The target is a bacterial DUF5678 domain-containing protein.

Target sequence: MLKRGTPEFERYWEDQEWALDHYTELMAQYLDQWVAVVNKQVVAAGEGIKEARRVAKEKTGEEHIPVIFLEGSFRVY

Starting nanobody (VHH), numbered sequentially along the chain: DVQLQESGGGLVQAGGSLRLSCAASGSISDAFFMGWWRQAPGKEREFVARIRIDGKIKLADSVKGRFTISIDSAENTLALQMNRLKPEDTAVYYCFALRGRIYWGQGTQVTVSS

Folding the sequences together gives this model.
């Protein structure tokens, strides 16, 4: 469990904020995929959330990694 | 899944105030962000404000000092207090929540007359 007030806690949220801020660009690139974000970068992507998280862990060594689905078929209005 | 319903839009004179509400249902208790985007006629949808579940807030530069965002977790509602409204704030305002993906509401119209 991430503890509030730690750098790991803040990075986890900042990476999600980065993904939200770049959602349109990410959706165009990773349509209908799960993307794992570490240090404001997509480090893994795929059709399965567990595989994306596993690959991201192997690449970065980070324990807590946000994984976000980029829905291309969902209408944004 | 999260379901979002906006309310509180309407017509207001420049300089006036308006409070938007977004009622949320479903699995909102662990949503990471909620917030507002808006879309004026003929323009792209733009970010307005967001709040993190622990209370951290970000506002677009164009609304800082005029808009305030808050969440009532007991009522599962998100609010946007809009003060000193300008005609350029005229838009459809959409509530959103991020929990693995973005959920959007249907939108509520805000019209600011000069």

Every structure and outcome here is a computer prediction, and none is a laboratory measurement.

## Round 1: position 102

What does p.Ile102Met do in the binder's CDR3?

Result: Predicted affinity stays about level, so the starting design is kept. Methionine, also hydrophobic, packs against the target's Leu20 and Tyr23 just as isoleucine does. The pose shifts, however: the binder gains contacts with target Tyr23, Glu17 and Trp13, while its Phe32 leaves Trp13 and its Gly100 and Arg101 leave Phe69. These gains and losses may cancel.

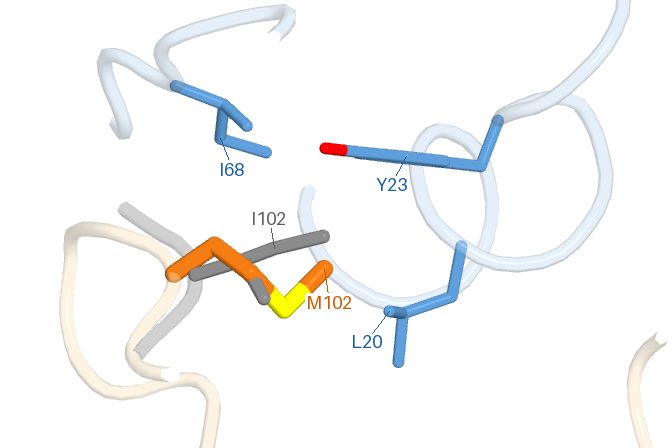
Close-up of p.Ile102Met near target Leu20, Tyr23 and Ile68, with the old binder laid onto the new pose, the old side chain gray, the new one orange and target residues blue. Dashes in these pictures mark polar contacts in a single prediction; the description keeps to bonds found in a majority of the models.

## Round 2: positions 53 and 96

How does p.Ile53Ser/p.Phe96Gln, spanning CDR2 and CDR3, compare with the start?

Result: The predicted effect is neutral, and neither replacement is kept. The binder's Ile53 and Phe96 rest on target Trp13 and Leu20, respectively, whereas the polar newcomers only graze them. Binder Ile102 picks up target Ile68, and Gly100 loses its backbone hydrogen bond to target Phe69. The two original hydrophobic contacts appear dispensable here.

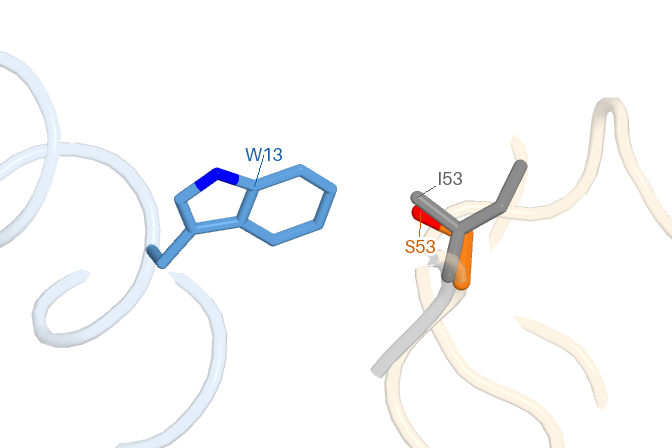
The p.Ile53Ser replacement beside target Trp13.

## Round 3: position 100

What happens with p.Gly100Trp in CDR3?

Result: The variant performs about like the start in silico and is set aside. Glycine has no side chain and binds the target's Phe69 through a backbone hydrogen bond. Tryptophan gives up that bond and lays its ring against target Trp34, apparently an even trade.

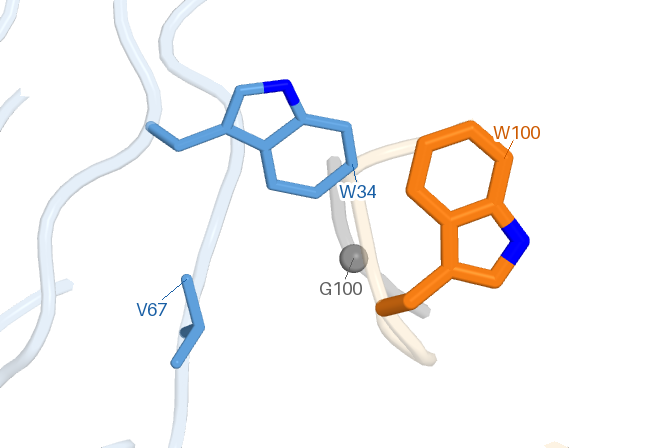
Target Trp34 and Val67 around p.Gly100Trp.

## Round 4: position 32

How does the binder respond to p.Phe32Asp in CDR1?

Result: Predicted affinity rises, making this the best design so far. Aspartate touches the same target residues as phenylalanine, Trp13 and Gln16, so its own contacts do not explain the gain. Nearby, binder Arg52 and Lys56 form new salt bridges to target Glu17, while Arg50 loses its bridge there and Phe96 comes off target Leu20. The rearranged charge pairs may contribute.

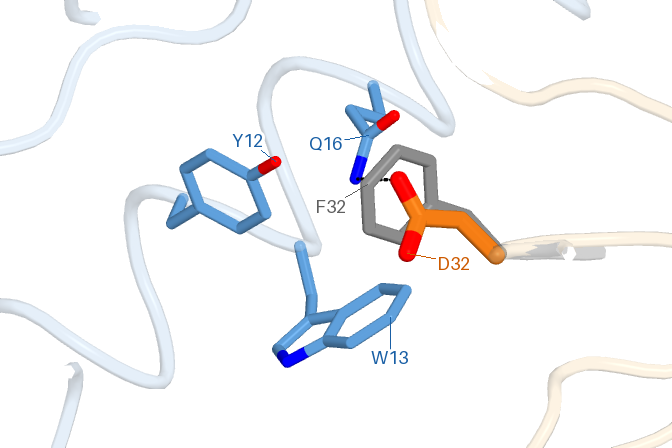
The p.Phe32Asp replacement with target Tyr12, Trp13 and Gln16.

## Round 5: position 100

With Asp32 in place, what does p.Gly100Tyr do?

Result: Predicted affinity is essentially unchanged, and glycine stays. Tyrosine preserves the backbone hydrogen bond to the target's Phe69 and adds packing against its Trp34. Since having both brings no clear benefit, an aromatic contact with Trp34 seems to be worth little.

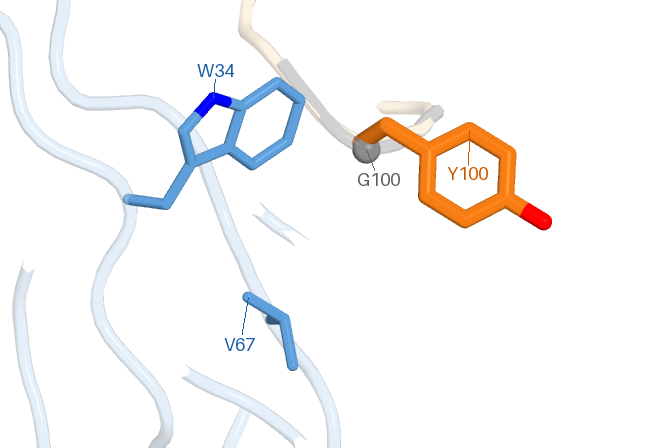
The p.Gly100Tyr replacement near target Trp34 and Val67.

## Round 6: position 103

What follows from p.Tyr103Ile in CDR3?

Result: The variant ties with the best design so far in silico and is not adopted. The binder's tyrosine lies against target Tyr77, while the shorter isoleucine makes no lasting contact with the target. This pairing of rings, at the very end of the target chain, probably contributes little.

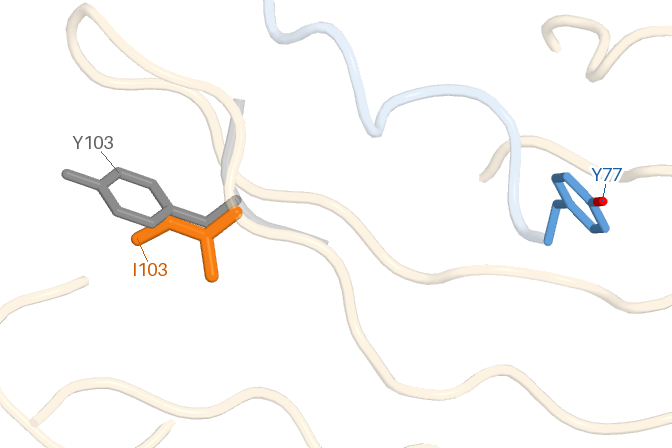
Target Tyr77 beside p.Tyr103Ile.

## Round 7: positions 33 and 100

What is the effect of p.Phe33Lys/p.Gly100Phe, in CDR1 and CDR3?

Result: The predicted effect is negative, and both are dropped. Binder Phe33 spans target Trp13, Gln16, Glu17 and Leu20. Lysine hydrogen-bonds to Gln16 and pairs with Glu17 but abandons Trp13 and Leu20. Binder Phe100 retains the backbone bond to target Phe69 and reaches Ile49.

Elsewhere, binder Lys56 loses target Glu17, and Leu98 trades target Leu20 and Ile68 for Gln16. Other rings at position 100 are neutral, which casts suspicion on Lys33, though this pair cannot prove it.

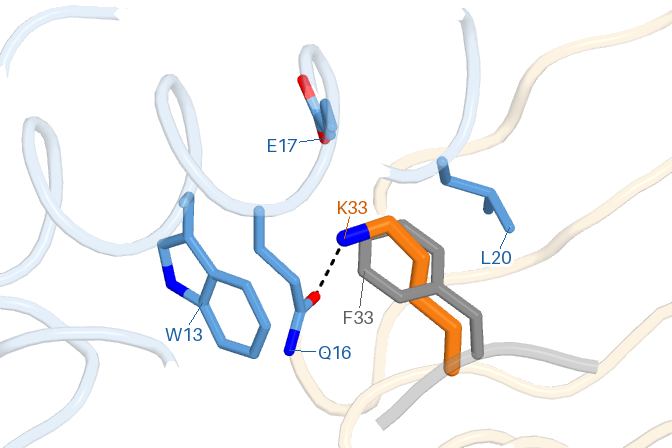
The p.Phe33Lys replacement among target Trp13, Gln16, Glu17 and Leu20.

## Round 8: positions 101 and 103

How does p.Arg101Pro/p.Tyr103Ser in CDR3 fare?

Result: It underperforms in silico, so the best design so far stands. Binder Arg101 packs against target Phe69, forms a salt bridge with Glu71 and hydrogen-bonds to Tyr77. Proline, uncharged and rigid, touches only target Trp34, and serine at 103 loses Tyr77. Restored contacts from binder Arg50 and Phe96 do not compensate. Because round 6 loses the position 103 contact at no evident cost, Arg101 is the likelier loss, although it is not tested alone.

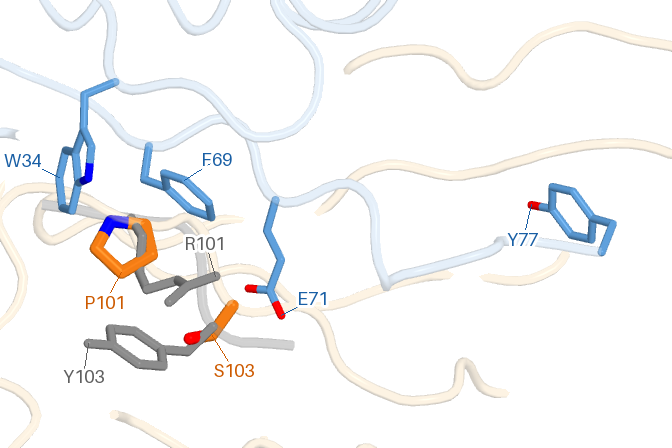
Target Trp34, Phe69, Glu71 and Tyr77 around p.Arg101Pro/p.Tyr103Ser.

## Round 9: position 50

What does p.Arg50Thr do in CDR2?

Result: Predicted affinity falls, and arginine is retained. Its long side chain lies against the target's Leu20 and ends in a salt bridge with Asp21, whereas short, neutral threonine holds neither. Binder Arg52 and Lys56 also lose their bridges to target Glu17, though Lys58 gains one. The site appears to need both reach and positive charge.

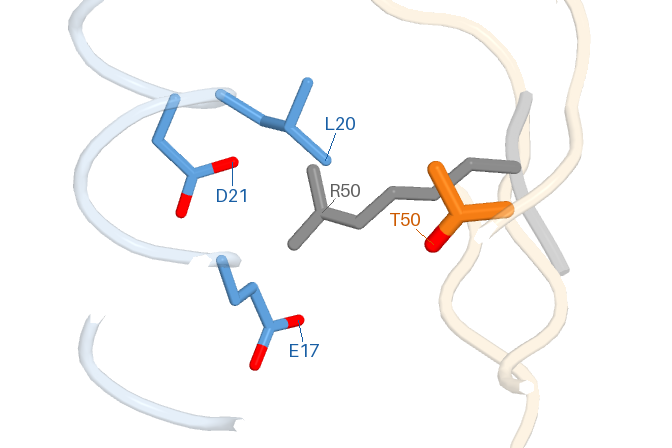
The p.Arg50Thr replacement facing target Glu17, Leu20 and Asp21.

## Round 10: position 56

What comes of p.Lys56His in CDR2?

Result: The predicted effect is negligible, and lysine stays. It forms a salt bridge with target Glu17, which the shorter, mostly uncharged histidine only brushes. This bridge may be expendable because binder Arg52 also pairs with Glu17.

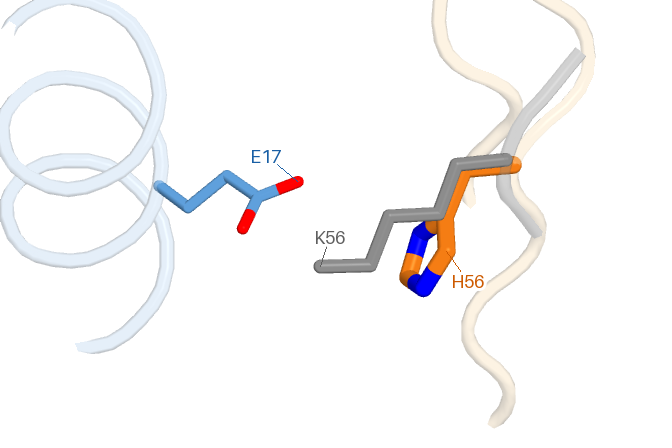
The p.Lys56His replacement next to target Glu17.

## Round 11: position 98

How does p.Leu98Ile in CDR3 affect the design?

Result: The variant underperforms the best design so far in silico and is discarded. Leucine touches both Leu20 and Ile68 on the target. Isoleucine, the same size but branched closer to the backbone, reaches only Leu20. Binder Arg50 regains its bridge to target Glu17, yet spanning the two hydrophobic residues seems to matter more.

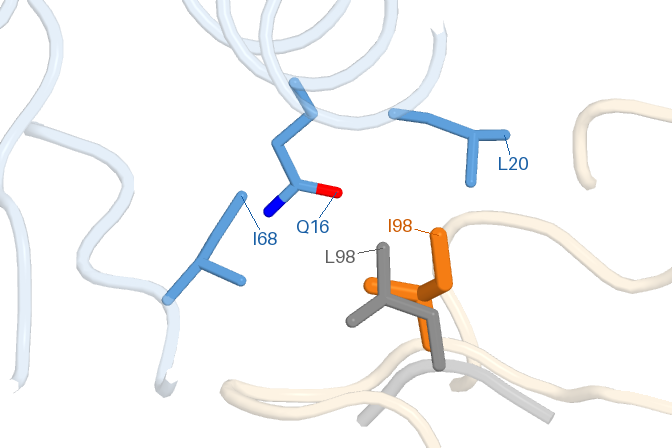
Target Gln16, Leu20 and Ile68 around p.Leu98Ile.

## Round 12: position 33

What happens with p.Phe33Asn in CDR1?

Result: Predicted affinity falls, so Phe33 remains. Asparagine hydrogen-bonds to the target's Gln16 and still touches Leu20, but loses the ring's packing against Trp13, Gln16 and Glu17. Binder Leu98 gains a contact with target Gln16. This single replacement suggests that a polar bond is a poor substitute for phenylalanine's broad coverage of the helix.

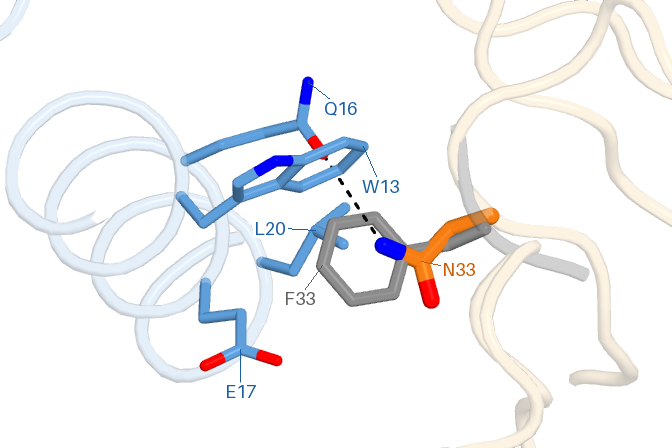
The p.Phe33Asn replacement with target Trp13, Gln16, Glu17 and Leu20.

## Round 13: positions 100 and 102

What does p.Gly100Arg/p.Ile102Met do in CDR3?

Result: The predicted effect is positive, and both replacements enter the best design so far. In place of glycine's backbone bond to target Phe69, arginine makes only glancing contact with Trp34, Val67, Ile68 and Phe69. Methionine covers target Leu20 and Tyr23, where isoleucine in this background touches only Tyr23. The wider packing may help, but Met102 alone is neutral on the starting design and Arg100 is not tested alone, so neither can take the credit.

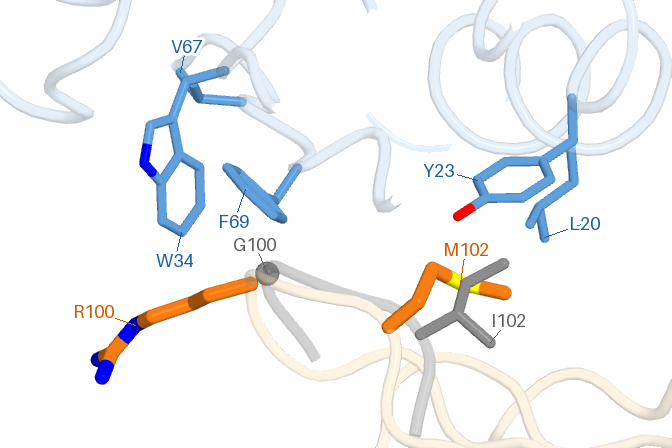
Target Leu20, Tyr23, Trp34, Val67 and Phe69 around p.Gly100Arg/p.Ile102Met.

## Round 14: position 50

How does the design respond to p.Arg50Pro in CDR2?

Result: Predicted affinity falls sharply, and the replacement is rejected. Proline keeps contact with target Leu20 but cannot form arginine's salt bridge to Asp21. Binder Leu98 and Met102 also slip off Leu20, despite new contacts from Asp32, Trp37 and Phe47. As with threonine, the missing bridge is a plausible cause, and proline's constrained backbone may add to the cost.

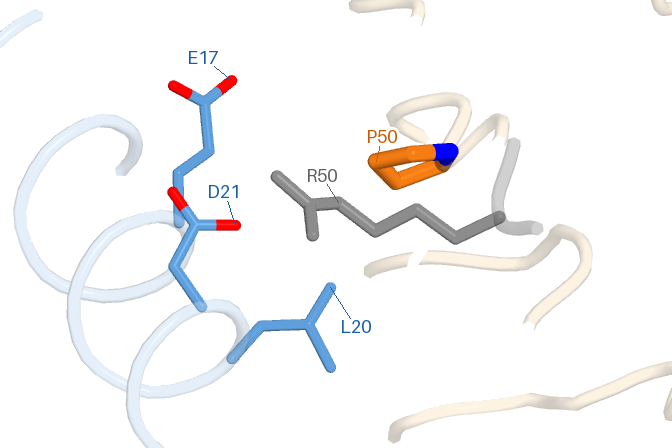
The p.Arg50Pro replacement near target Glu17, Leu20 and Asp21.

## Round 15: position 98

What is the effect of p.Leu98Phe in CDR3?

Result: The variant outperforms by a wide margin in silico and becomes the best design so far. Phenylalanine touches the same target residues as leucine, Leu20 and Ile68, while binder Met102 comes off Leu20. With no new partner to explain the gain, the inference is that the larger, flat ring fills this hydrophobic space better. That fits round 11, where isoleucine fails to span it.

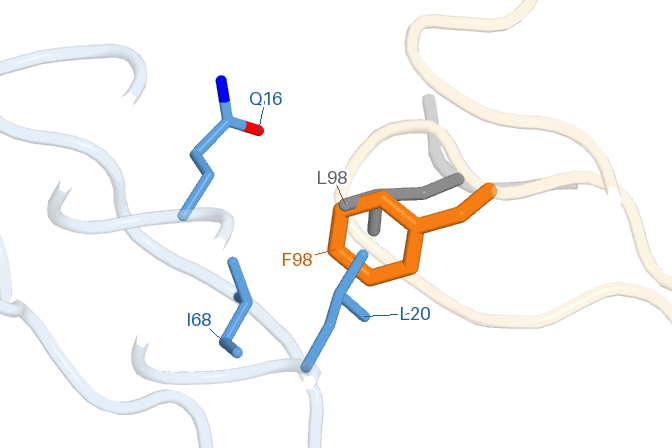
The p.Leu98Phe replacement among target Gln16, Leu20 and Ile68.

## Round 16: positions 33 and 103

What follows from p.Phe33Trp/p.Tyr103Gly, in CDR1 and CDR3?

Result: The predicted effect is strongly negative, and neither is carried forward. Tryptophan packs against target Glu17 and Leu20 and hydrogen-bonds to Gln16, but loses Trp13. Glycine gives up target Tyr77. Binder Trp37 and Arg52 lose their hold on target Tyr23 and Glu17, respectively, while new contacts form at Gln16 and Glu17.

Like lysine and asparagine at position 33, tryptophan misses Trp13, a possible common cause. Glycine could also loosen CDR3, and the two effects cannot be separated.

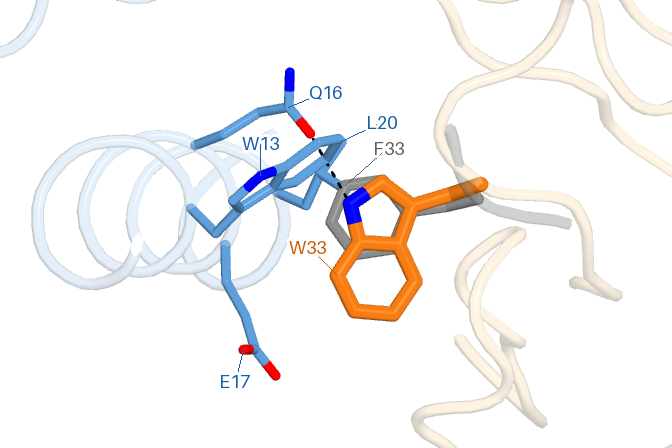
Target Trp13, Gln16, Glu17 and Leu20 around p.Phe33Trp.

## Round 17: position 103

How does p.Tyr103Met in CDR3 fare?

Result: Predicted affinity holds steady, and tyrosine is kept. Methionine takes over its packing against the target's Tyr77. Together with the isoleucine result, this suggests that position 103 does not need a ring.

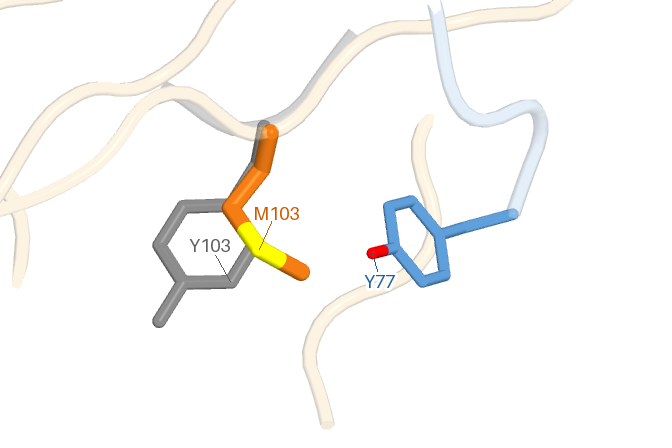
The p.Tyr103Met replacement beside target Tyr77.

## Round 18: position 102

What does p.Met102Tyr do in CDR3?

Result: It roughly matches the best design so far in silico, so methionine stays. Tyrosine extends the contact from target Tyr23 alone to Leu20 and Phe74 as well. Binder Trp37 moves from target Tyr23 to Phe74, which Arg45 leaves, while binder Arg100 and Trp104 gain target Trp34 and Glu71. Much of this may simply redistribute the packing.

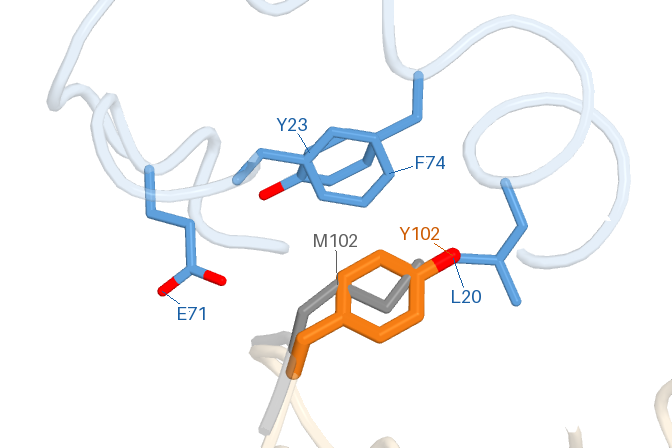
The p.Met102Tyr replacement with target Leu20, Tyr23, Glu71 and Phe74.

## Round 19: position 53

What happens with p.Ile53Thr in CDR2?

Result: The predicted effect is neutral, and isoleucine remains. Threonine has similar branching and still rests on the target's Trp13. In line with round 2, a smaller, more polar side chain seems acceptable here.

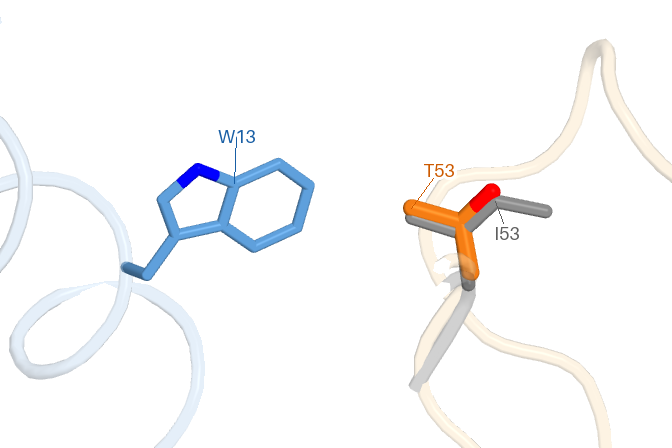
Target Trp13 beside p.Ile53Thr.

## The best design and what the target wants

The best design overall comes from round 15 and carries p.Phe32Asp/p.Leu98Phe/p.Gly100Arg/p.Ile102Met. It far outperforms the start in silico, and its interface is predicted with confidence.

Final sequence: DVQLQESGGGLVQAGGSLRLSCAASGSISDADFMGWWRQAPGKEREFVARIRIDGKIKLADSVKGRFTISIDSAENTLALQMNRLKPEDTAVYYCFAFRRRMYWGQGTQVTVSS

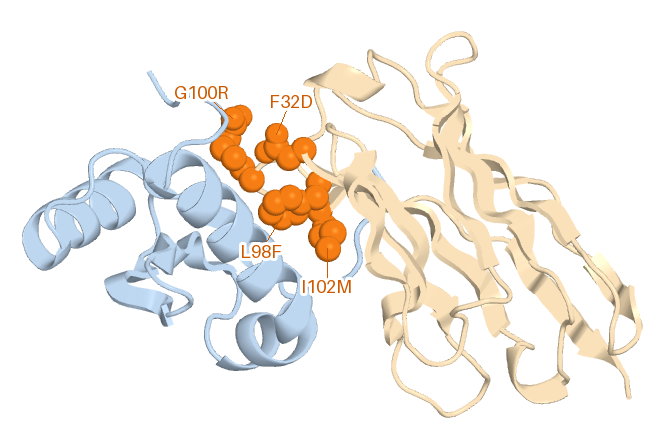
The whole final complex, with the target pale blue, the binder pale orange and the side chains that differ from the start as orange spheres.

The predictions favor two phenylalanines on the binder: Phe98 spanning the target's Leu20 and Ile68, and Phe33 covering its helix at Trp13, Gln16, Glu17 and Leu20. They also favor long, positive side chains facing that helix's acids. Binder Arg50 has the clearest support and pairs with target Asp21, as does Lys58, while Arg52 and Lys56 meet Glu17. Aspartate is preferred to phenylalanine at binder position 32.

Further along CDR3, the models favor Arg100 and Met102 as a pair, with the former's backbone bonded to target Phe69 in the final complex and the latter against Tyr23. Binder Arg101, touching target Phe69 and Tyr77, is probably worth keeping. Framework residues, including Trp37, Arg45 and Trp104, cover target Tyr23 and Phe74, but their importance is untested.

Binder positions 53, 56 and 103 accept modest changes with little predicted effect, and an aromatic ring alone at 100 adds nothing evident. The predictions argue against threonine or proline at 50, isoleucine at 98, and trading Phe33 for a side chain that gains a hydrogen bond to target Gln16 but gives up Trp13.